Client: An arginine stands out on a helix at this site, near a loop of cysteines and prolines. The target is TNF receptor-associated factor 6-A-like from Hydra vulgaris, and the binder is an antibody Fv.

Target: MESSDLEKYGGYNAQFLHELLDDYECPVCSMALREPVLTLCGHRLCFSCSEEIKKRNYGVLVCPLDKTILNSEKVFPDKFTERAILQLKVKCDNFLKSCQWTGELKTIN

Starting binder: VH: EVQLVQSGAEVKKPGDSLKISCKGSGYTSRHYFIGWVRQKPGKGLEWMGIISPSGKRKRYSPSSLGQVSISVDKSISTAYLQWSSLKASDTAMYYCARPHVNFFFIDIPVDYGYWGQGTLVTVSS VL: QSVLTQPPSVSAAPGQKVTISCSGSNSDIEKNGVSWYQQLPETAPKLLIYEDKSRPSGIPDRFSGSKSGTSATLGITGLQTGDEADYYCGTVDSDGRTDVFGTGTKVTVL

Predicted complex (target, then binder):
């Protein structure tokens, strides 16, 4: 249950060719943002991380960085950031073991 | 399958340095938060701290802050617990553990669903 | 500084029910989720209950969790000799940044 479901929840578990910008890292799961949402208080997190916070906090989303209470009108899909992250270059899991493939994140999802 | 494999038992003297390890394996292991929990002989569990997979975010319990260092080597999916100068009171079993769900958020307890086998550290003169 | 108090021990015959309480003087059990752990002799702890009452996959339903006010309770029905272990509750400290375990309860099967 957990291993398969964990890959659908939280950020991207990928080996990026270059160091991930801090703005592309989810503050909840510490992975590259997957389906990012932007809060009115100016922070980003994975959609699935926002849903998990609500689940664990009795239906109330709270910003993980500043505790701002966020209703649905204060949280927005961030398609610009989503596209930028999907275009980041990643390498295969065996990159140092004879695999030299690199490509965009979107091509492995 | 998620596995946390810890380094072997240690017998040390007061004043010695020590670094013990916790290596994660499984297909998502490189991206997990790792917590450290100690258990002194005959005593209960005591949370020591937690670290993000990147090593950029970490927290210590008040009793561990300044006494021990938590770190990670992301490239080999390994977390470390390190002392610069051991004391006899550091004698304990040390467990690494990871969350059941890979999230760390203030005001929500971490539910440690997977545990290493433990590293026994004995500090005696 | 938070203390999660548990009874030091409980005991019952096989097939009976035991309950283990967990209460905090400086912990906000009312506001925060409570977890429960089983530690069999000479083994690592094992998660039994998270978020007050949820069971991870593989945990039988004879283990149950509940919470009322500032007290949480682990119930074990159909007690088996394999349940003889130490049990710990867990939550966050009142500062929301420090995990804390209870004092532990030894379950003895008579």
């Amino acid at each position: 249950m957990e291993s398969s479901d964990l890959e659908k929840y939280g950020g991207y578990n990928a080996q990026f060719l270059h160091e991930l910008l801090d703005d592309y890292e989810c503050p909840v799961c510490s992975m590259a943002l997957r389906e990012p949402v932007l809060t009115l208080c100016g922070h980003r997190l994975c959609f699935s991380c926002s849903e998990e916070i609500k689940k664990r906090n009795y239906g109330v989303l709270v910003c993980p960085l500043d505790k701002t209470i966020l209703n649905s009108e204060k949280v927005f899909p961030d398609k610009f950031t989503e596209r930028a992250i999907l275009q980041l270059k990643v390498k295969c899991d065996n990159f140092l073991k004879s695999c030299q493939w690199t490509g965009e994140l979107k091509t492995i999802n | 399958e998620v596995q946390l494999v810890q380094s072997g038992a240690e017998v040390k003297k007061p004043g010695d340095s020590l670094k013990i390890s916790c290596k994660g394996s499984g297909y998502t292991s490189r991206h997990y938060f790792i917590g450290w929990v100690r258990q002194k002989p005959g005593k209960g569990l005591e949370w020591m701290g937690i670290i993000s997979p990147s090593g950029k975010r970490k927290r210590y319990s008040p009793s561990s802050l300044g006494q021990v260092s938590i770190s990670v080597d992301k490239s080999i999916s390994t977390a470390y617990l390190q002392w610069s100068s051991l004391k006899a009171s550091d004698t304990a079993m040390y467990y690494c553990a990871r969350p059941h769900v890979n999230f760390f958020f203030i005001d929500i307890p971490v539910d440690y669903g997977y545990w290493g086998q433990g590293t026994l550290v004995t500090v005696s003169s | 500084q938070s203390v999660l108090t548990q009874p030091p021990s409980v005991s019952a015959a096989p097939g009976q029910k035991v309950t283990i309480s967990c209460s905090g003087s400086n912990s906000d059990i009312e506001k925060n989720g409570v977890s429960w752990y089983q530690q069999l002799p000479e083994t690592a702890p094992k998660l039994l209950i998270y978020e007050d009452k949820s069971r991870p996959s593989g945990i039988p339903d004879r283990f149950s969790g509940s919470k009322s006010g500032t007290s949480a309770t682990l119930g074990i029905t159909g007690l088996q000799t394999g349940d003889e272990a130490d049990y710990y509750c867990g939550t966050v400290d009142s500062d929301g940044r420090t995990d804390v375990f209870g004092t532990g309860t030894k379950v003895t099967v008579l």

Consultant: The structures are models, so every effect on binding is a prediction. Numbering is sequential along each chain. HC and LC mark the binder's heavy and light chains, and unmarked residues are the target's. Each variant is compared with the parent, the best design so far.

Client: Take HC valine 101 to aspartate with LC lysine 31 to serine. The valine grazes that arginine, Arg56, and the lysine grazes Tyr58.

Consultant: The pair is predicted to strengthen binding and becomes the parent. The pose shifts, HC Asp101 forms a salt bridge with Arg56, and LC Ser31 has no steady contact. Charge pairing is the likely reason, though neither mutation is tested alone.

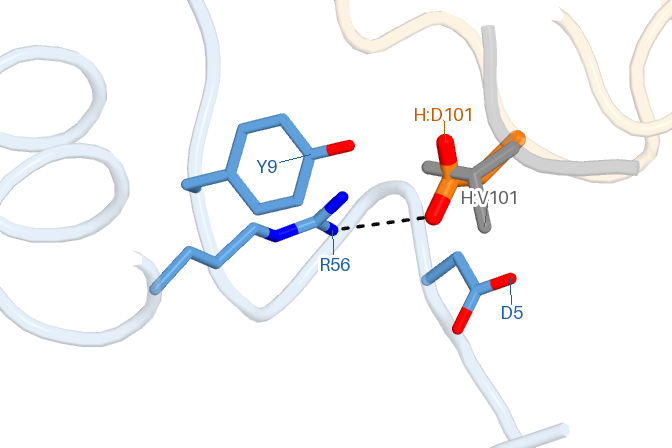
HC valine 101 to aspartate near Asp5, Tyr9 and Arg56, with old side chains gray, new ones orange and target residues blue. These views use one predicted model apiece and draw its polar contacts as dashes; the text goes by what most predictions agree on, which may be fewer bonds.

Client: What about HC proline 53 to valine and HC phenylalanine 104 to leucine? The proline rests on Ser30, and the phenylalanine's backbone hydrogen-bonds to that of Val28.

Consultant: That variant is inferior by the score, with no reliable pose. Losing the proline's rigidity or the aromatic ring may unsettle these loops.

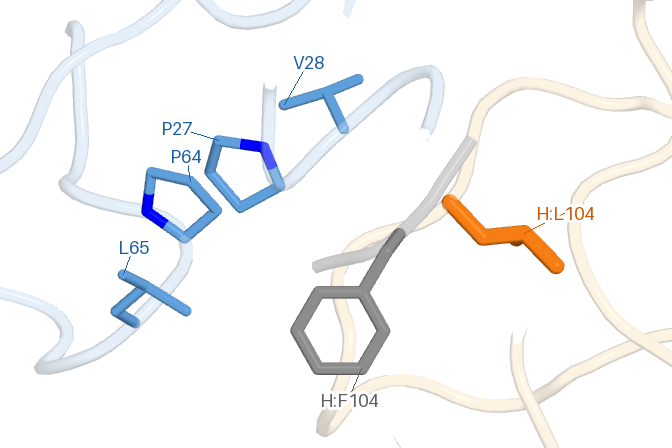
HC phenylalanine 104 to leucine, with Pro27, Val28, Pro64 and Leu65.

Client: And HC serine 29 to asparagine with HC phenylalanine 105 to isoleucine? The serine brushes Asn13 and Ala14, while the ring lies against Ile53, Val62 and Pro64.

Consultant: Together they are predicted to be neutral, so the parent stays. HC Asn29 hydrogen-bonds to the Ala14 backbone and meets Gln15, while HC Ile105 keeps only Ile53. Gains and losses may cancel.

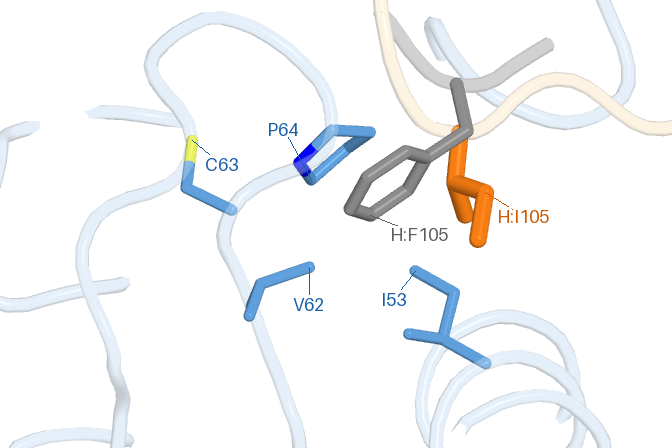
HC phenylalanine 105 to isoleucine, with Ile53, Val62, Cys63 and Pro64.

Client: Suppose we take HC aspartate 101 to asparagine and LC glutamate 51 to leucine. The first pairs with Arg56, and the second just reaches it.

Consultant: This is predicted to weaken binding, and the model finds no convincing placement. Removing two negative charges beside the arginine is the probable cause.

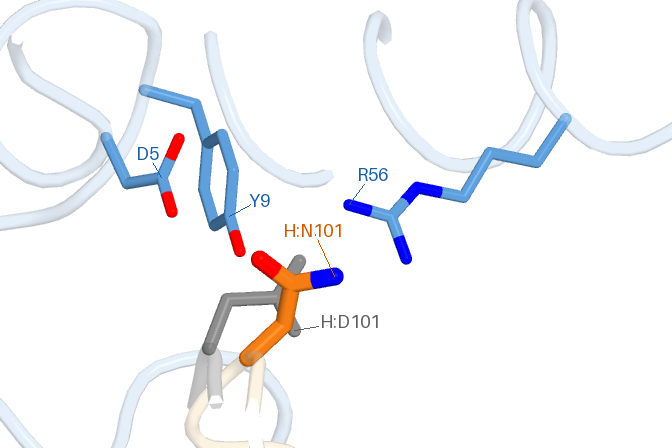
HC aspartate 101 to asparagine, overlaid on the parent's pose near Asp5, Tyr9 and Arg56.

Client: How about HC proline 53 to serine and HC asparagine 102 to leucine? The proline contacts Ser30, and the asparagine hydrogen-bonds to the Cys29 backbone.

Consultant: By the model, it is far less likely to bind, and its pose is uncertain. Leucine's side chain cannot make that hydrogen bond, but losing the proline could also matter.

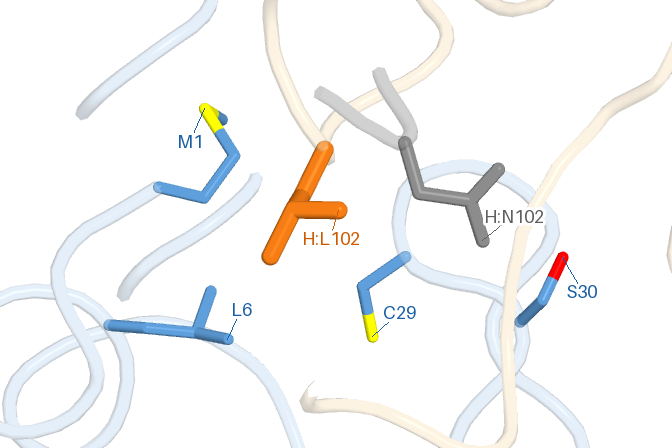
HC asparagine 102 to leucine, with Met1, Leu6, Cys29 and Ser30.

Client: Then HC arginine 57 to proline, where the arginine leans on Pro27, with HC asparagine 102 to glutamine, again at the bond to Cys29?

Consultant: The prediction is strongly deleterious, without a dependable pose. Proline may distort the HC strand, or the longer glutamine may misplace its amide.

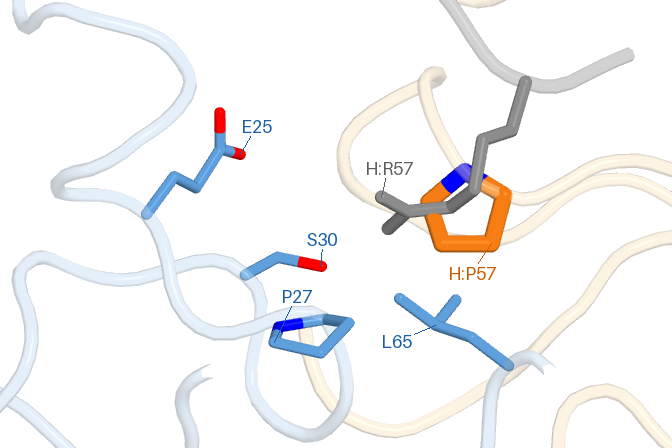
HC arginine 57 to proline, with Glu25, Pro27, Ser30 and Leu65.

Client: Consider HC serine 29 to tryptophan with HC phenylalanine 104 to leucine. The serine skims Asn13 and Ala14, and the phenylalanine holds the backbone bond to Val28.

Consultant: It is far inferior by the score, with no trustworthy pose. Both variants carrying HC Leu104 fare poorly, which casts suspicion on it, though the bulky tryptophan may contribute.

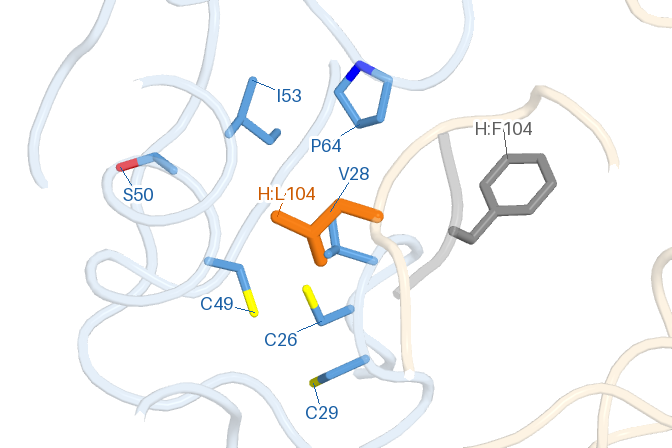
HC phenylalanine 104 to leucine, overlaid on the parent's pose near Val28, Cys29, Ile53 and Pro64.

Client: What of HC phenylalanine 104 to tyrosine and HC phenylalanine 105 to alanine? One bonds to the Val28 backbone, and the other covers Ile53, Val62 and Pro64.

Consultant: These are predicted to strengthen binding greatly, giving a new parent. HC Tyr104 keeps the backbone bond, and HC Ala105 still touches Ile53 and Pro64. No added contact explains the gain. Perhaps a small residue beside an aromatic one lets the loop sit more comfortably.

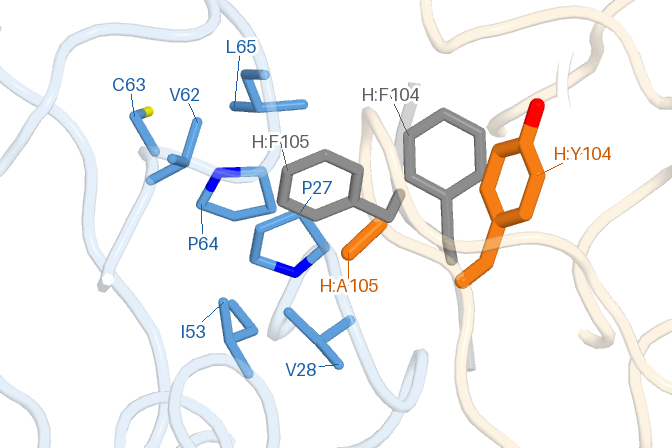
HC phenylalanines 104 and 105 to tyrosine and alanine, with Val28, Ile53, Val62 and Pro64.

Client: Next, HC arginine 30 to glycine and HC serine 54 to phenylalanine. The arginine lightly touches Asn13 and Met31, and the serine hydrogen-bonds to Glu25.

Consultant: The variant is level with the parent by the score and is set aside. The glycine grazes Asn13, the ring grazes Glu25 and Ser30, and HC Ile108 gains Asn57. The lost hydrogen bond seems dispensable.

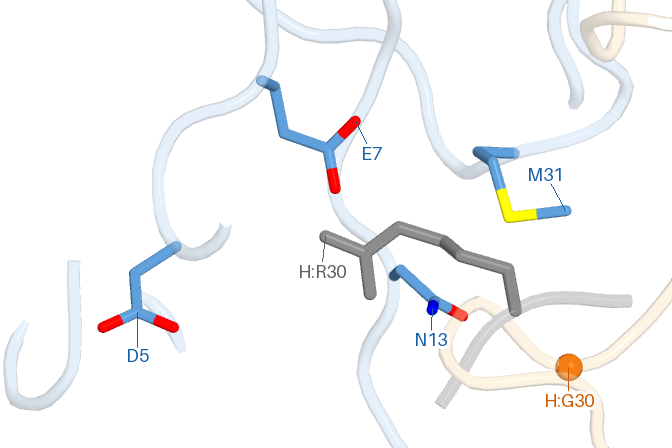
HC arginine 30 to glycine, with Asp5, Glu7, Asn13 and Met31.

Client: And HC tyrosine 104 to proline with HC isoleucine 108 to valine? The tyrosine bonds to the Val28 backbone, and the isoleucine sits against Ile53 and Arg56.

Consultant: They are predicted to weaken binding sharply, and no clear pose emerges. Proline lacks both the aromatic ring and a backbone NH, making it the likelier culprit.

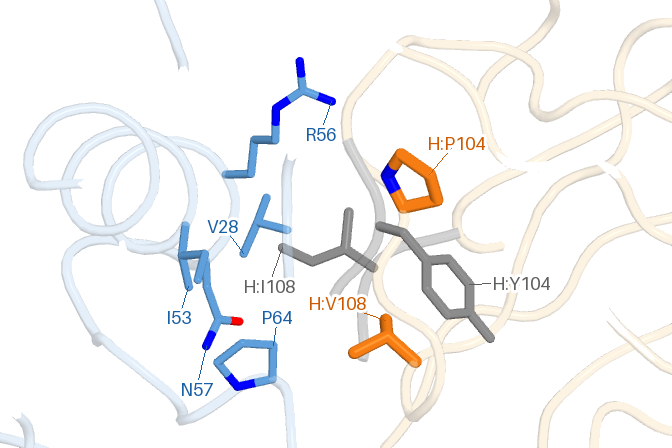
HC tyrosine 104 to proline and HC isoleucine 108 to valine, with Val28, Ile53, Arg56 and Pro64.

Client: What about HC tyrosine 32 to arginine and LC asparagine 32 to methionine? The tyrosine has no lasting contact, and the asparagine brushes Tyr58.

Consultant: The predicted effect is neutral, and the parent stands. HC Arg32 forms a salt bridge with Glu7, HC His31 hydrogen-bonds to Asn13, and LC Met32 has no steady partner. Water may compete for these polar contacts.

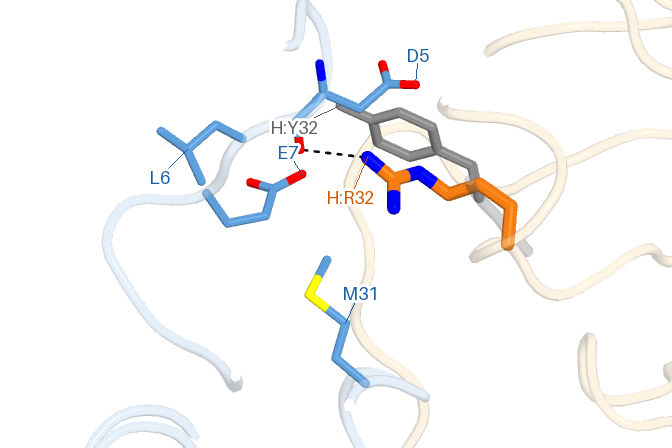
HC tyrosine 32 to arginine, with Asp5, Leu6, Glu7 and Met31.

Client: Take HC aspartate 101 to leucine with HC tyrosine 104 to glycine. The aspartate now engages both Tyr9 and Arg56, and the tyrosine bonds to the Val28 backbone.

Consultant: That is far less likely to bind, by the model. HC Leu101 rests on Tyr9, and HC Gly104 keeps the backbone bond. The pose shifts, and although HC Asp111 pairs with Arg56, contacts with Ile53, Pro64 and Lys67 are lost. The missing charge, a floppier loop or both could be responsible.

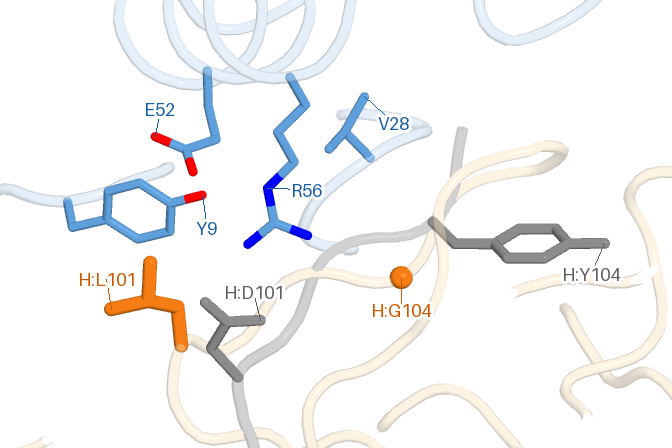
HC aspartate 101 to leucine and HC tyrosine 104 to glycine, with Tyr9, Val28, Glu52 and Arg56.

Client: How about HC isoleucine 108 to threonine and LC glycine 33 to alanine? The isoleucine meets Ile53 and Arg56, while the glycine touches nothing steadily.

Consultant: It ties with the parent by the score and is not kept. HC Thr108 retains Arg56, LC Ala33 skims Arg56 and Tyr58, and LC Glu51 nears the like-charged Glu52. HC position 108 apparently tolerates a smaller side chain.

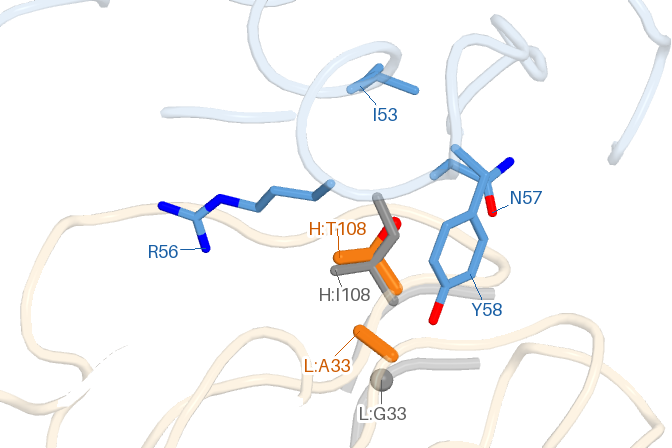
HC isoleucine 108 to threonine and LC glycine 33 to alanine, with Ile53, Arg56, Asn57 and Tyr58.

Client: And HC histidine 100 to arginine with LC aspartate 28 to asparagine? Neither old residue has a steady contact.

Consultant: The pair is predicted to be beneficial and becomes the parent. HC Arg100 lies near Arg56, where repulsion is expected, and LC Asn28 stays out of contact, so direct contacts do not explain it. The shifted pose may, since HC Arg57 hydrogen-bonds to the Pro27 backbone, HC Ile108 reaches Asn57 and LC Glu51 meets Arg56. However, HC Phe33 loses Ser30, HC Ser54 loses Glu25 and HC Ala105 loses Ile53.

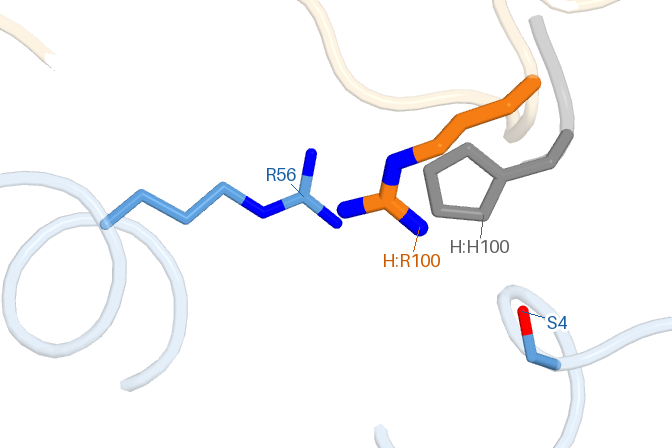
HC histidine 100 to arginine, with Ser4 and Arg56.

Client: What about HC asparagine 102 to lysine and LC arginine 97 to aspartate? The asparagine bonds to the Cys29 backbone, and the arginine presses against the like-charged Lys67.

Consultant: Binding is predicted to be about unchanged, so the parent remains. HC Lys102 bonds to the Tyr9 backbone and touches Cys29 and Met31, and LC Asp97 pairs with Lys67. Losing the Cys29 bond and the LC Glu51 contact with Arg56 may offset those gains.

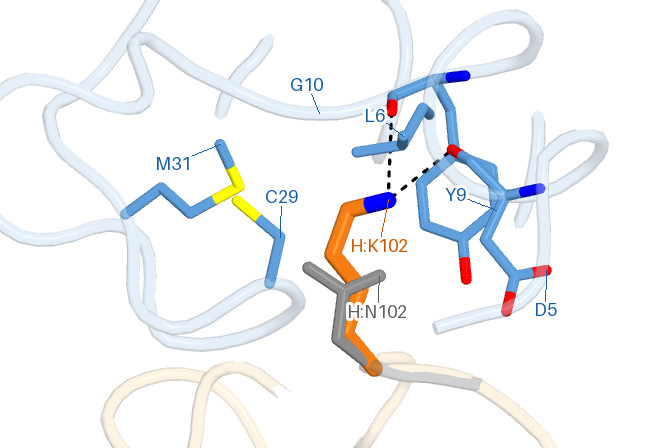
HC asparagine 102 to lysine, with Tyr9, Cys29 and Met31.

Client: Which design comes out best?

Consultant: The one carrying HC Arg100, HC Asp101, HC Tyr104, HC Ala105, LC Asn28 and LC Ser31. It is far superior to the start by the score, with a confidently modelled interface.

Final binder: VH: EVQLVQSGAEVKKPGDSLKISCKGSGYTSRHYFIGWVRQKPGKGLEWMGIISPSGKRKRYSPSSLGQVSISVDKSISTAYLQWSSLKASDTAMYYCARPRDNFYAIDIPVDYGYWGQGTLVTVSS VL: QSVLTQPPSVSAAPGQKVTISCSGSNSNIESNGVSWYQQLPETAPKLLIYEDKSRPSGIPDRFSGSKSGTSATLGITGLQTGDEADYYCGTVDSDGRTDVFGTGTKVTVL

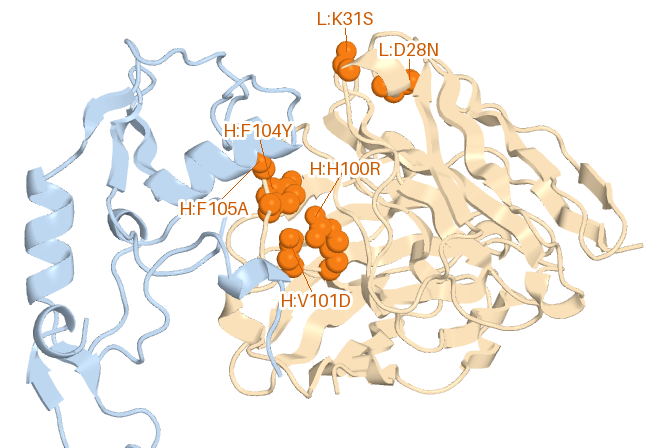
The final complex, with the target pale blue, the binder pale orange and changed side chains as orange spheres.

Client: So what does this target want?

Consultant: The predictions favor an interface led by the third HC loop, with acidic partners for the target's positive charges: HC Asp101 and LC Glu51 for Arg56, and HC Asp107 for Lys67. They favor an aromatic residue at HC 104, backbone-bonded to Val28, and a small one at HC 105 against Pro64. HC 102 suits asparagine or lysine, each bonding to target backbone. In the final model, HC Phe103, HC Ile106 and HC Ile108 supply hydrophobic packing around Val28, Ile53 and Pro64.

The predictions disfavor removing the charge at HC 101, putting leucine, proline or glycine at HC 104, and replacing HC Pro53. Mutations always come in pairs here, so each single-position lesson is an inference.